Stepwise changes to a minibinder against glutathione transferase

The target is a glutathione transferase from Euteleostomi.

Target sequence: MAGKPKLHYFNGRGRMESIRWLLAAAGVEFEEKFIETREDWDRIRKDGSLMYQQVPMVEIDGMKLVQTRAIINYIANKHNLYGKDMKERALIDMYVEGVADLNEMTIVFPVHPPGVKETKLSEIKDKAKNRYFPAFEKVLKSHGQDYLVGNKLSKADILLVELLYNVEELDPSAITSFPLLKALKNRISSLPTVKKFLQPGSPRKPYTDKKSVEEMKKTFA

Starting binder sequence: RNRMSPDEAEQLLVYLLIYLGSEGDTEEAEEIFEDFVDEIDDDDDDDDLEELIEEVRDYIEELKRR

Predicted structure:
């Protein structure tokens, strides 16, 4: 009945990475169709697949979904990673919005010219250590459970752990003073599905580097 | 004032186009683009770079009208 989800994006991490994390954590195999040339980009924008002329786009269950948050919400709901009732879903959404706000800064970081990168890095570090990570640490401390909401894995846990990895790439000491976040990261990373995703050869993308840029130039040449 | 080489400038413009093509915040992209223009080496006569700059400008304007 259902084929594998098919992910349409540039050959890089970007916004698709959260979708890769979520699918992988749910144990879902997926295909990727990389947009690698000007012709690829022009074709997908012209064929009516992109409602807002942007990617990510995911073909899933007979739909062509766009918008990262909408795609994440569909996948999380389908795979029981979205809470058991309205209260749990509200908390999960509240946490995911906070995660997304900080993660946005990590996505944009390589886009900045060199002259402002040091300031932007300081902003990421400050917001992580003084606003977001203390808030999530407090949530975990408040109930003493293994997960953010309902003592059960949800998209909030998966996306928070992705954020922790992303921030740690920029600041290796980012979570040293947050023992409950470290425990959550280790717990989620040890899940068989996530453990497989973290190993070499998985669909997980590296941080954007010079080699990735050389390949991406072809898309706009 | 520090200047970017043509290769560095192309790399950042490609990043900016990818950001714009992947749910980028158009107002933030415009600010980044303005900062970028301030750092370009004005002494270079690089037609490929100028075309890419105009492509970014046009794409930002297109997205602002959504």
């Amino acid at each position: 009945m259902a084929g594998k989800p098919k992910l349409h994006y540039f050959n890089g991490r970007g916004r698709m990475e959260s979708i890769r994390w979520l699918l992988a954590a749910a144990g879902v195999e997926f295909e990727e169709k990389f947009i690698e040339t000007r012709e690829d980009w022009d074709r997908i924008r012209k064929d009516g697949s992109l409602m807002y002329q942007q990617v990510p786009m995911v073909e899933i269950d007979g739909m062509k979904l766009v918008q990262t948050r909408a795609i994440i919400n569909y996948i999380a709901n389908k795979h029981n990673l979205y809470g058991k009732d309205m209260k749990e879903r509200a908390l999960i959404d509240m946490y995911v919005e906070g995660v997304a706000d900080l993660n946005e800064m990590t996505i944009v970081f390589p886009v900045h010219p060199p002259g402002v990168k040091e300031t932007k890095l300081s902003e990421i570090k400050d917001k992580a250590k003084n606003r977001y990570f203390p808030a999530f640490e407090k949530v975990l401390k408040s109930h003493g459970q293994d997960y953010l909401v309902g003592n059960k894995l949800s998209k909030a846990d998966i996306l928070l752990v992705e954020l922790l990895y992303n921030v740690e790439e920029l600041d290796p000491s980012a979570i040293t003073s947050f023992p409950l976040l470290k425990a959550l990261k280790n717990r989620i990373s040890s899940l068989p599905t996530v453990k497989k995703f973290l190993q070499p050869g998985s669909p997980r993308k590296p941080y954007t580097d010079k080699k990735s840029v050389e390949e991406m130039k072809k898309t706009f040449a | 004032r520090n200047r970017m080489s043509p290769d560095e400038a192309e790399q950042l413009l490609v990043y900016l186009l990818i950001y714009l093509g992947s749910e980028g915040d158009t107002e933030e992209a415009e600010e980044i683009f303005e900062d970028f223009v301030d750092e370009i080496d004005d002494d270079d006569d690089d037609d490929d770079l100028e075309e890419l700059i105009e492509e970014v400008r046009d794409y930002i304007e297109e997205l602002k009208r959504r």

All structures and binding outcomes here are predictions computed from modelled interfaces, and none has been measured.

Step 1 is p.Ile18Met, in helix 1 of the binder, where the isoleucine rests against the target's Phe10, Met216 and Phe220. The change merits a note because it leaves predicted binding about where it was. Methionine keeps only the contact with target Met216, so a flexible hydrophobic side chain seems an adequate substitute even with less packing. The starting design remains the parent, the best design so far and the basis for the next change.

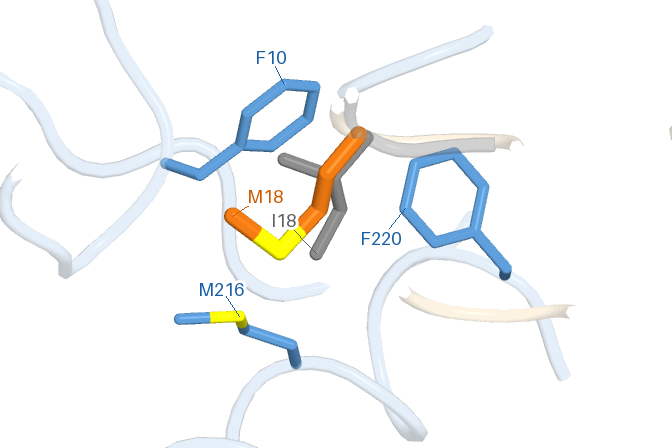
Close-up of p.Ile18Met, with the old side chain in gray, the new one in orange and target residues Phe10, Met216 and Phe220 in blue. The close-ups each come from a single predicted structure, whose polar contacts are dashed; the text counts only contacts that most of the models share.

Step 2 is p.Leu20Thr, near the end of helix 1, where the leucine's backbone hydrogen-bonds to target Gln54. It seems from the model that this variant binds less strongly than the parent. The backbone bond survives, so the contacts do not explain the decline. Threonine is more polar than leucine and less suited to a helix, and may support the binder's own fold less well. Leu20 stays.

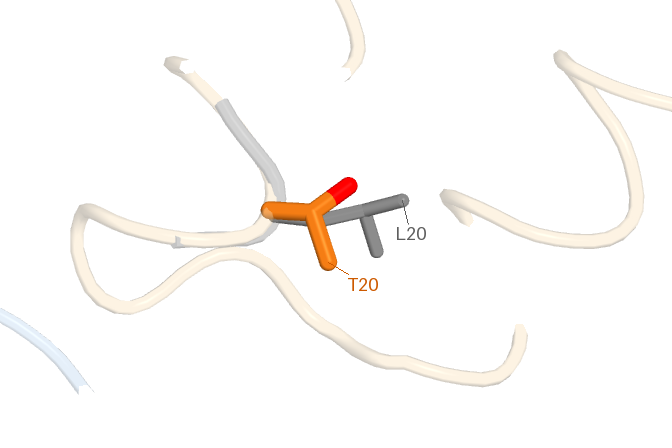
Close-up of p.Leu20Thr, with no target residue near enough to be drawn.

Step 3 is p.Glu23Val, in the loop after helix 1. The glutamate lies against the target's Arg15, Pro56, Gln67 and Thr68. It hydrogen-bonds to both the side chain and the backbone of Thr68, and its own backbone bonds to Arg15. Predicted affinity shows a large decline from the parent. The model cannot place the variant on the target with any confidence. Valine is short, branched next to the backbone and has no side-chain hydrogen bonds to offer, which probably makes it a poor occupant of this polar site. The change is dropped.

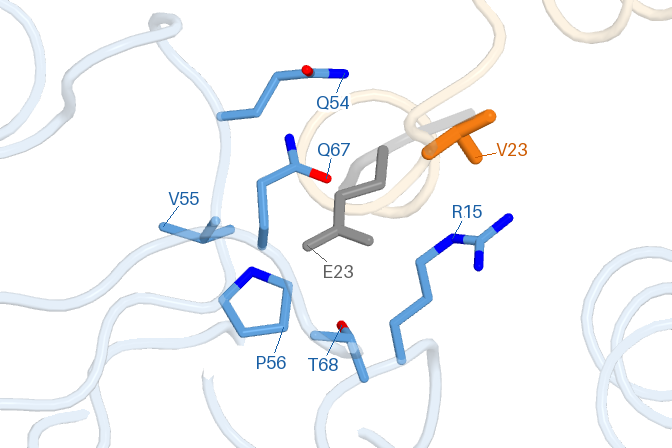
Close-up of p.Glu23Val with target residues Arg15, Gln54, Val55, Pro56, Gln67 and Thr68.

Step 4 is p.Glu23Gln, replacing the same loop glutamate that reaches target Arg15 and Thr68. Modelled binding deteriorates after this change. Glutamine keeps the glutamate's contacts and adds a hydrogen bond to the backbone of target Gln67, so lost contacts are not the cause. The two side chains are nearly alike in shape, which suggests that the negative charge matters, plausibly because target Arg15 is close by. The parent keeps Glu23.

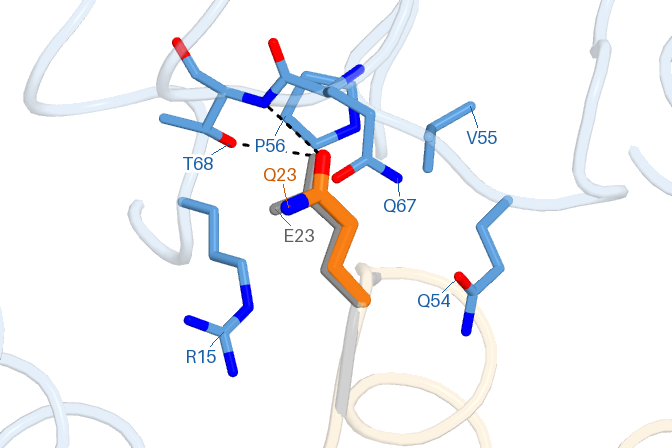
Close-up of p.Glu23Gln with target residues Arg15, Pro56, Gln67 and Thr68 among those drawn.

In step 5 the change is p.Leu16Lys, at a helix 1 leucine that touches target Val111. The binder's predicted hold on the target becomes much looser. No reliable bound arrangement emerges for the variant. A likely reason is that lysine brings a charge into a hydrophobic contact, where shedding water is costly and valine offers nothing in return. Leu16 is retained.

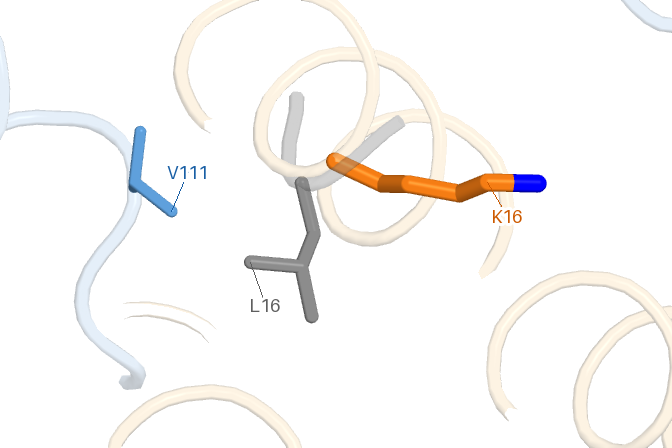
Close-up of p.Leu16Lys beside target Val111, with the variant laid onto the parent's pose.

Step 6 is p.Glu39Thr, in helix 2, where the glutamate leans on target Pro113. This change is of interest because it does not move predicted binding appreciably. Threonine makes no lasting contact with the target, while binder Val14 picks up one with target Val213. The glutamate's contact therefore looks dispensable, but with no gain the parent stands.

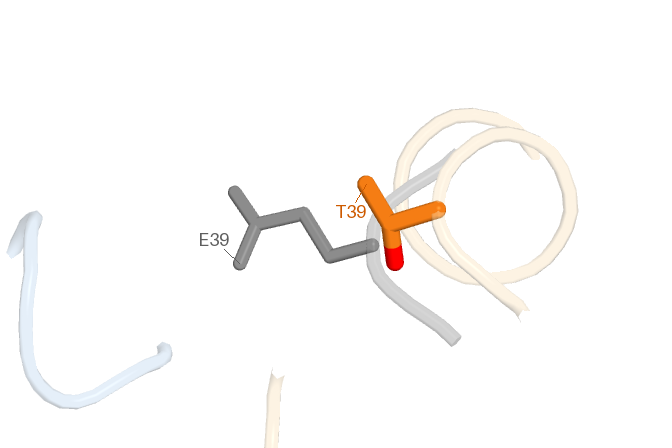
Close-up of p.Glu39Thr, with the parent laid onto the variant's pose and no target residue near enough to be drawn.

Step 7 is p.Glu23Gly, which removes the loop side chain that sits among target Arg15, Pro56, Gln67 and Thr68. The variant appears, by prediction, to bind less strongly than the parent. Glycine only grazes target Arg15, Gln54 and Val55, and the hydrogen bonds to Thr68 are gone. It still does less harm than valine, which suggests that an ill-fitting side chain costs more here than an empty space. The change is not kept.

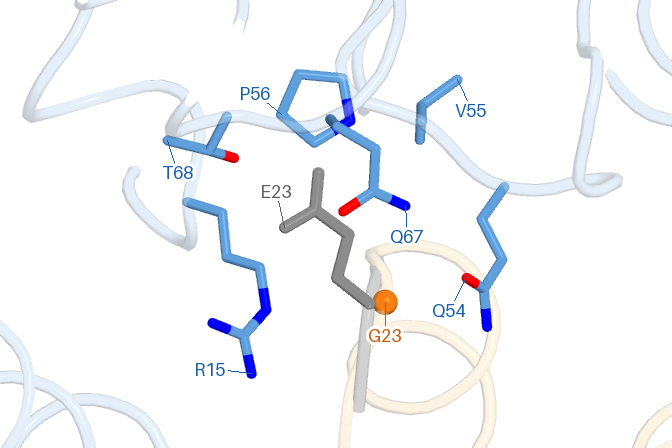
Close-up of p.Glu23Gly with target residues Arg15, Gln54, Val55, Pro56, Gln67 and Thr68.

Step 8 is p.Leu12Val, in helix 1, where the leucine lies along the target's Val111, His112 and Pro113. Computed affinity shows no real departure from the parent. The shorter valine reaches only Pro113, and binder Glu8 gains a contact with target Pro114. This position seems to tolerate a smaller hydrophobic residue, perhaps because the new contact offsets those lost. The parent is unchanged.

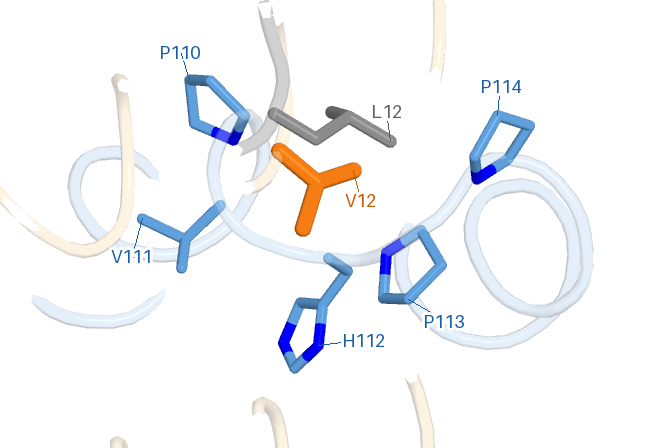
Close-up of p.Leu12Val with the target stretch from Pro110 to Pro114.

Step 9 is p.Tyr15Leu, in helix 1, where the tyrosine ring meets the target's Pro110, Val111, Thr208 and Val213. Predicted binding improves by a large margin. Leucine itself touches only Val111 and Val213, but the surrounding interface shifts. Binder Gln11 now hydrogen-bonds to target Glu214, and binder Asp7 forms a salt bridge with target Lys217, although it also comes near the like-charged Glu214. Binder Glu28 moves away from a similar encounter with target Glu104. The smaller, wholly nonpolar side chain may suit the valines better and let helix 1 settle into a more favorable position. This variant becomes the parent.

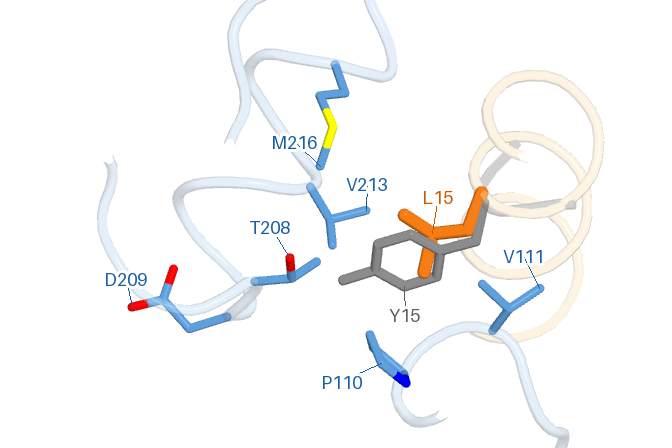
Close-up of p.Tyr15Leu with target residues Pro110, Val111, Thr208, Asp209, Val213 and Met216.

In step 10 the change is p.Ile18Met again, now alongside Leu15, at the helix 1 isoleucine that contacts target Phe10, Met216 and Phe220. The modelled hold on the target is neither tighter nor looser to any clear degree. This time methionine keeps all of those contacts, while binder Tyr19 loses its hydrogen bond to target Glu104. The similar result in both backgrounds suggests that either hydrophobic side chain serves this patch. Ile18 stays.

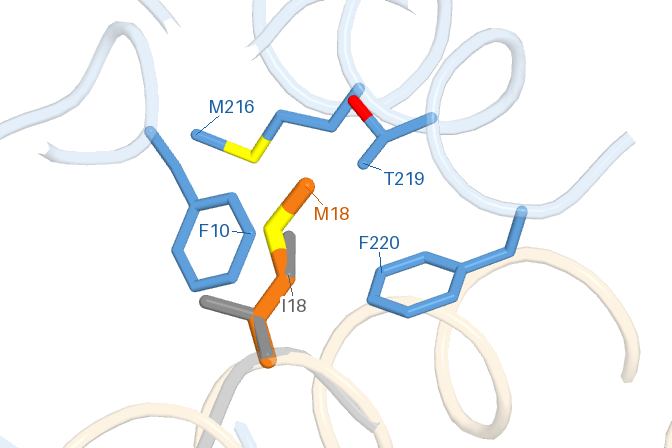
Close-up of p.Ile18Met with target residues Phe10, Met216, Thr219 and Phe220.

Step 11 is p.Phe36Ile, in helix 2, where the phenylalanine only brushes target Pro113. The change deserves a look because it improves predicted binding. Isoleucine settles against Pro113, binder Leu15 reaches target Thr208, and binder Glu28 comes to rest on target Val108. The compact side chain may let helix 2 fit more closely against this target loop. Glu28 also returns to the vicinity of target Glu104, so that pairing of like charges appears tolerable. The change is carried forward, making p.Tyr15Leu/p.Phe36Ile the parent.

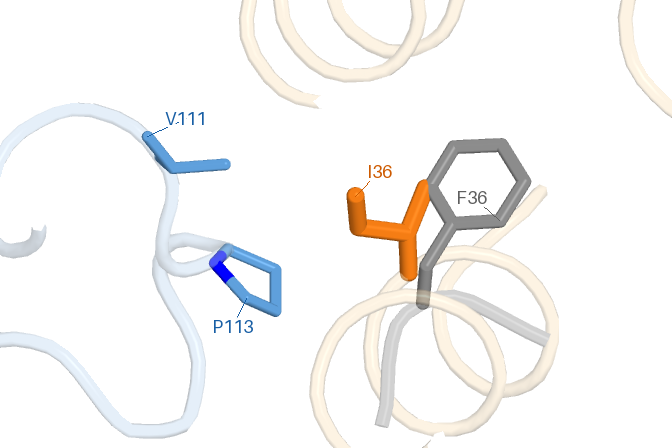
Close-up of p.Phe36Ile with target residues Val111 and Pro113.

Step 12 is p.Arg1Ser, at the binder's N-terminus, where the arginine has no persistent contact with the target. The variant seems to bind about as strongly as the parent in the model. Serine makes no steady contact either, so this position probably lies outside the interface. The parent is kept.

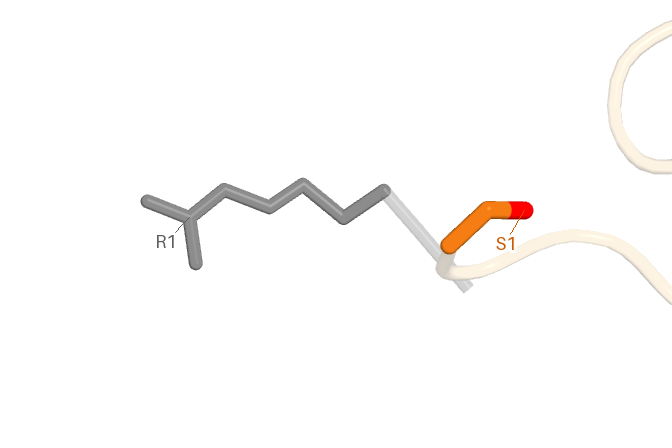
Close-up of p.Arg1Ser, with the parent laid onto the variant's pose and no target residue close enough to show.

Step 13 is p.Leu16Trp, at the helix 1 leucine that rests on target Val111. Expected affinity declines from the parent. Tryptophan still touches Val111, but binder Glu28 loses its contact with target Val108. The large ring may crowd its neighbors and disturb the seating of helix 2. Taken with the lysine result, this suggests that the position needs both nonpolar character and moderate size. Leu16 stays.

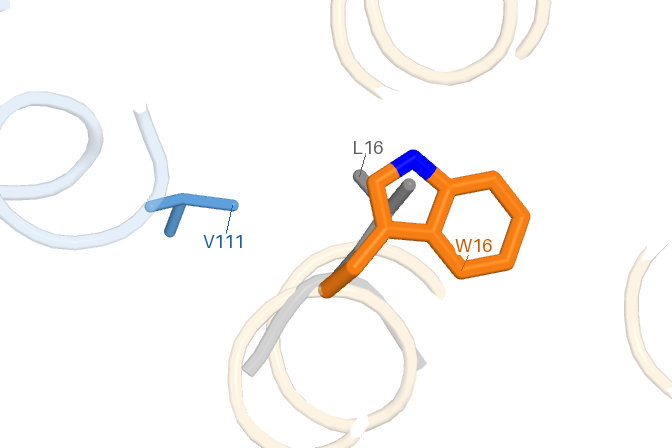
Close-up of p.Leu16Trp beside target Val111.

Step 14 is p.Ser22Arg, in the loop after helix 1. The serine nestles against target Tyr9 and Val55, and its backbone hydrogen-bonds to target Arg15. Computed binding deteriorates sharply. Arginine instead lies on target Trp41, hydrogen-bonds to target Thr219 and pairs its backbone with that of target Val55. Binder Val14 gains a contact with target Phe220, and binder Tyr19 leaves target Val108 for Gly14 and Arg15. Meanwhile the backbone bonds from binder Leu20 to target Gln54 and from binder Gly21 to target Val55 are lost. The long, positive side chain probably cannot fit where serine sits and pushes the loop out of register, at a cost the new contacts do not repay. The change is dropped.

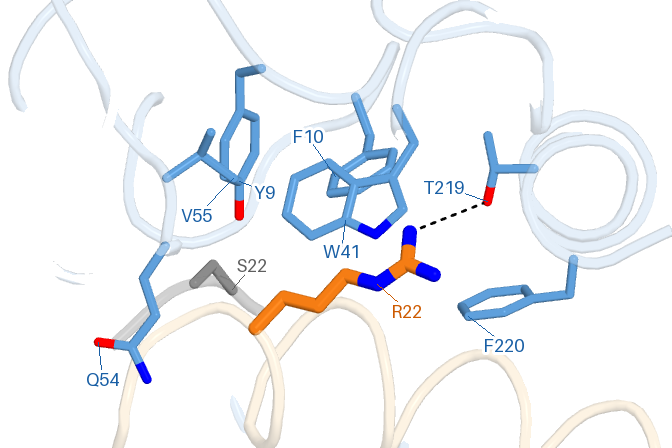
Close-up of p.Ser22Arg with target residues Tyr9, Phe10, Trp41, Gln54, Val55, Thr219 and Phe220.

In step 15 the change is p.Glu23Thr, at the loop glutamate that touches target Arg15, Pro56 and Gln67 and hydrogen-bonds to Thr68. The predicted hold on the target becomes far looser. Threonine makes only a backbone hydrogen bond to target Gln54. Binder Ser22 also loses its contact with target Val55, and binder Glu28 its contact with target Val108. Threonine and valine both branch next to the backbone and both fare worse against their parents than glutamine or glycine, so that shape may distort the loop as well as falling short of Thr68. Glu23 stays.

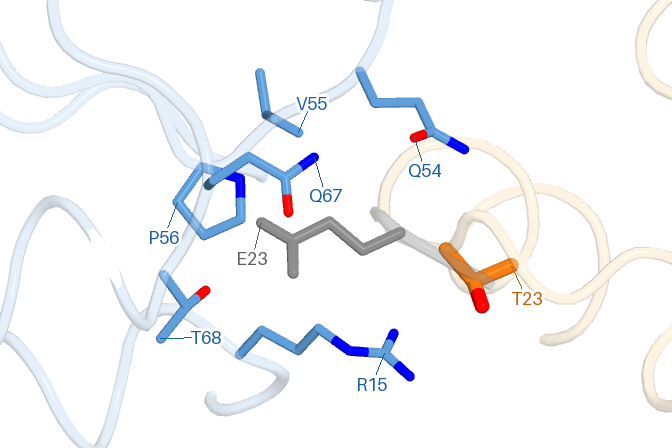
Close-up of p.Glu23Thr with target residues Arg15, Gln54, Val55, Pro56, Gln67 and Thr68.

The best design overall is p.Tyr15Leu/p.Phe36Ile. It is predicted to bind far better than the starting design, and its interface is modelled with confidence.

Final binder sequence: RNRMSPDEAEQLLVLLLIYLGSEGDTEEAEEIFEDIVDEIDDDDDDDDLEELIEEVRDYIEELKRR

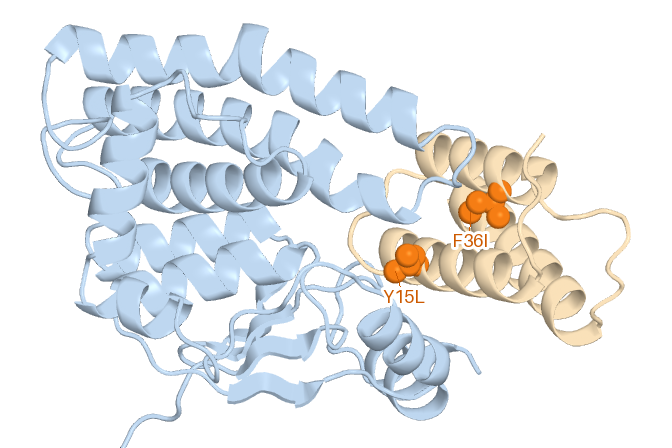
The whole final complex, with the target in pale blue, the binder in pale orange and the side chains that differ from the start as orange spheres.

For this target, the predictions favor a binder that sets a short loop into the site around target Tyr9, Arg15, Gln54, Val55 and Thr68. Binder position 23 does best as glutamate, which has the length and charge for that site. Position 22 favors the small serine over arginine, probably to preserve the backbone hydrogen bonds of binder Leu20 and Gly21. Position 20 favors leucine over threonine.

Along the target stretch from Pro110 to Pro113 and at target Val213, the predictions favor medium-sized aliphatic side chains: leucine at binder positions 15 and 16, and isoleucine at 36. Isoleucine or methionine at binder position 18 covers target Phe10, Met216 and Phe220. Binder Glu10, Gln11 and Glu55 make polar links to target Lys217, Glu214 and Arg38 respectively, though their contributions are untested. Binder positions 1, 12 and 39 tolerate the substitutions tried.

The predictions argue against aromatic rings at binder positions 15, 16 and 36, lysine at 16, arginine at 22, and uncharged replacements at 23, above all those that branch next to the backbone.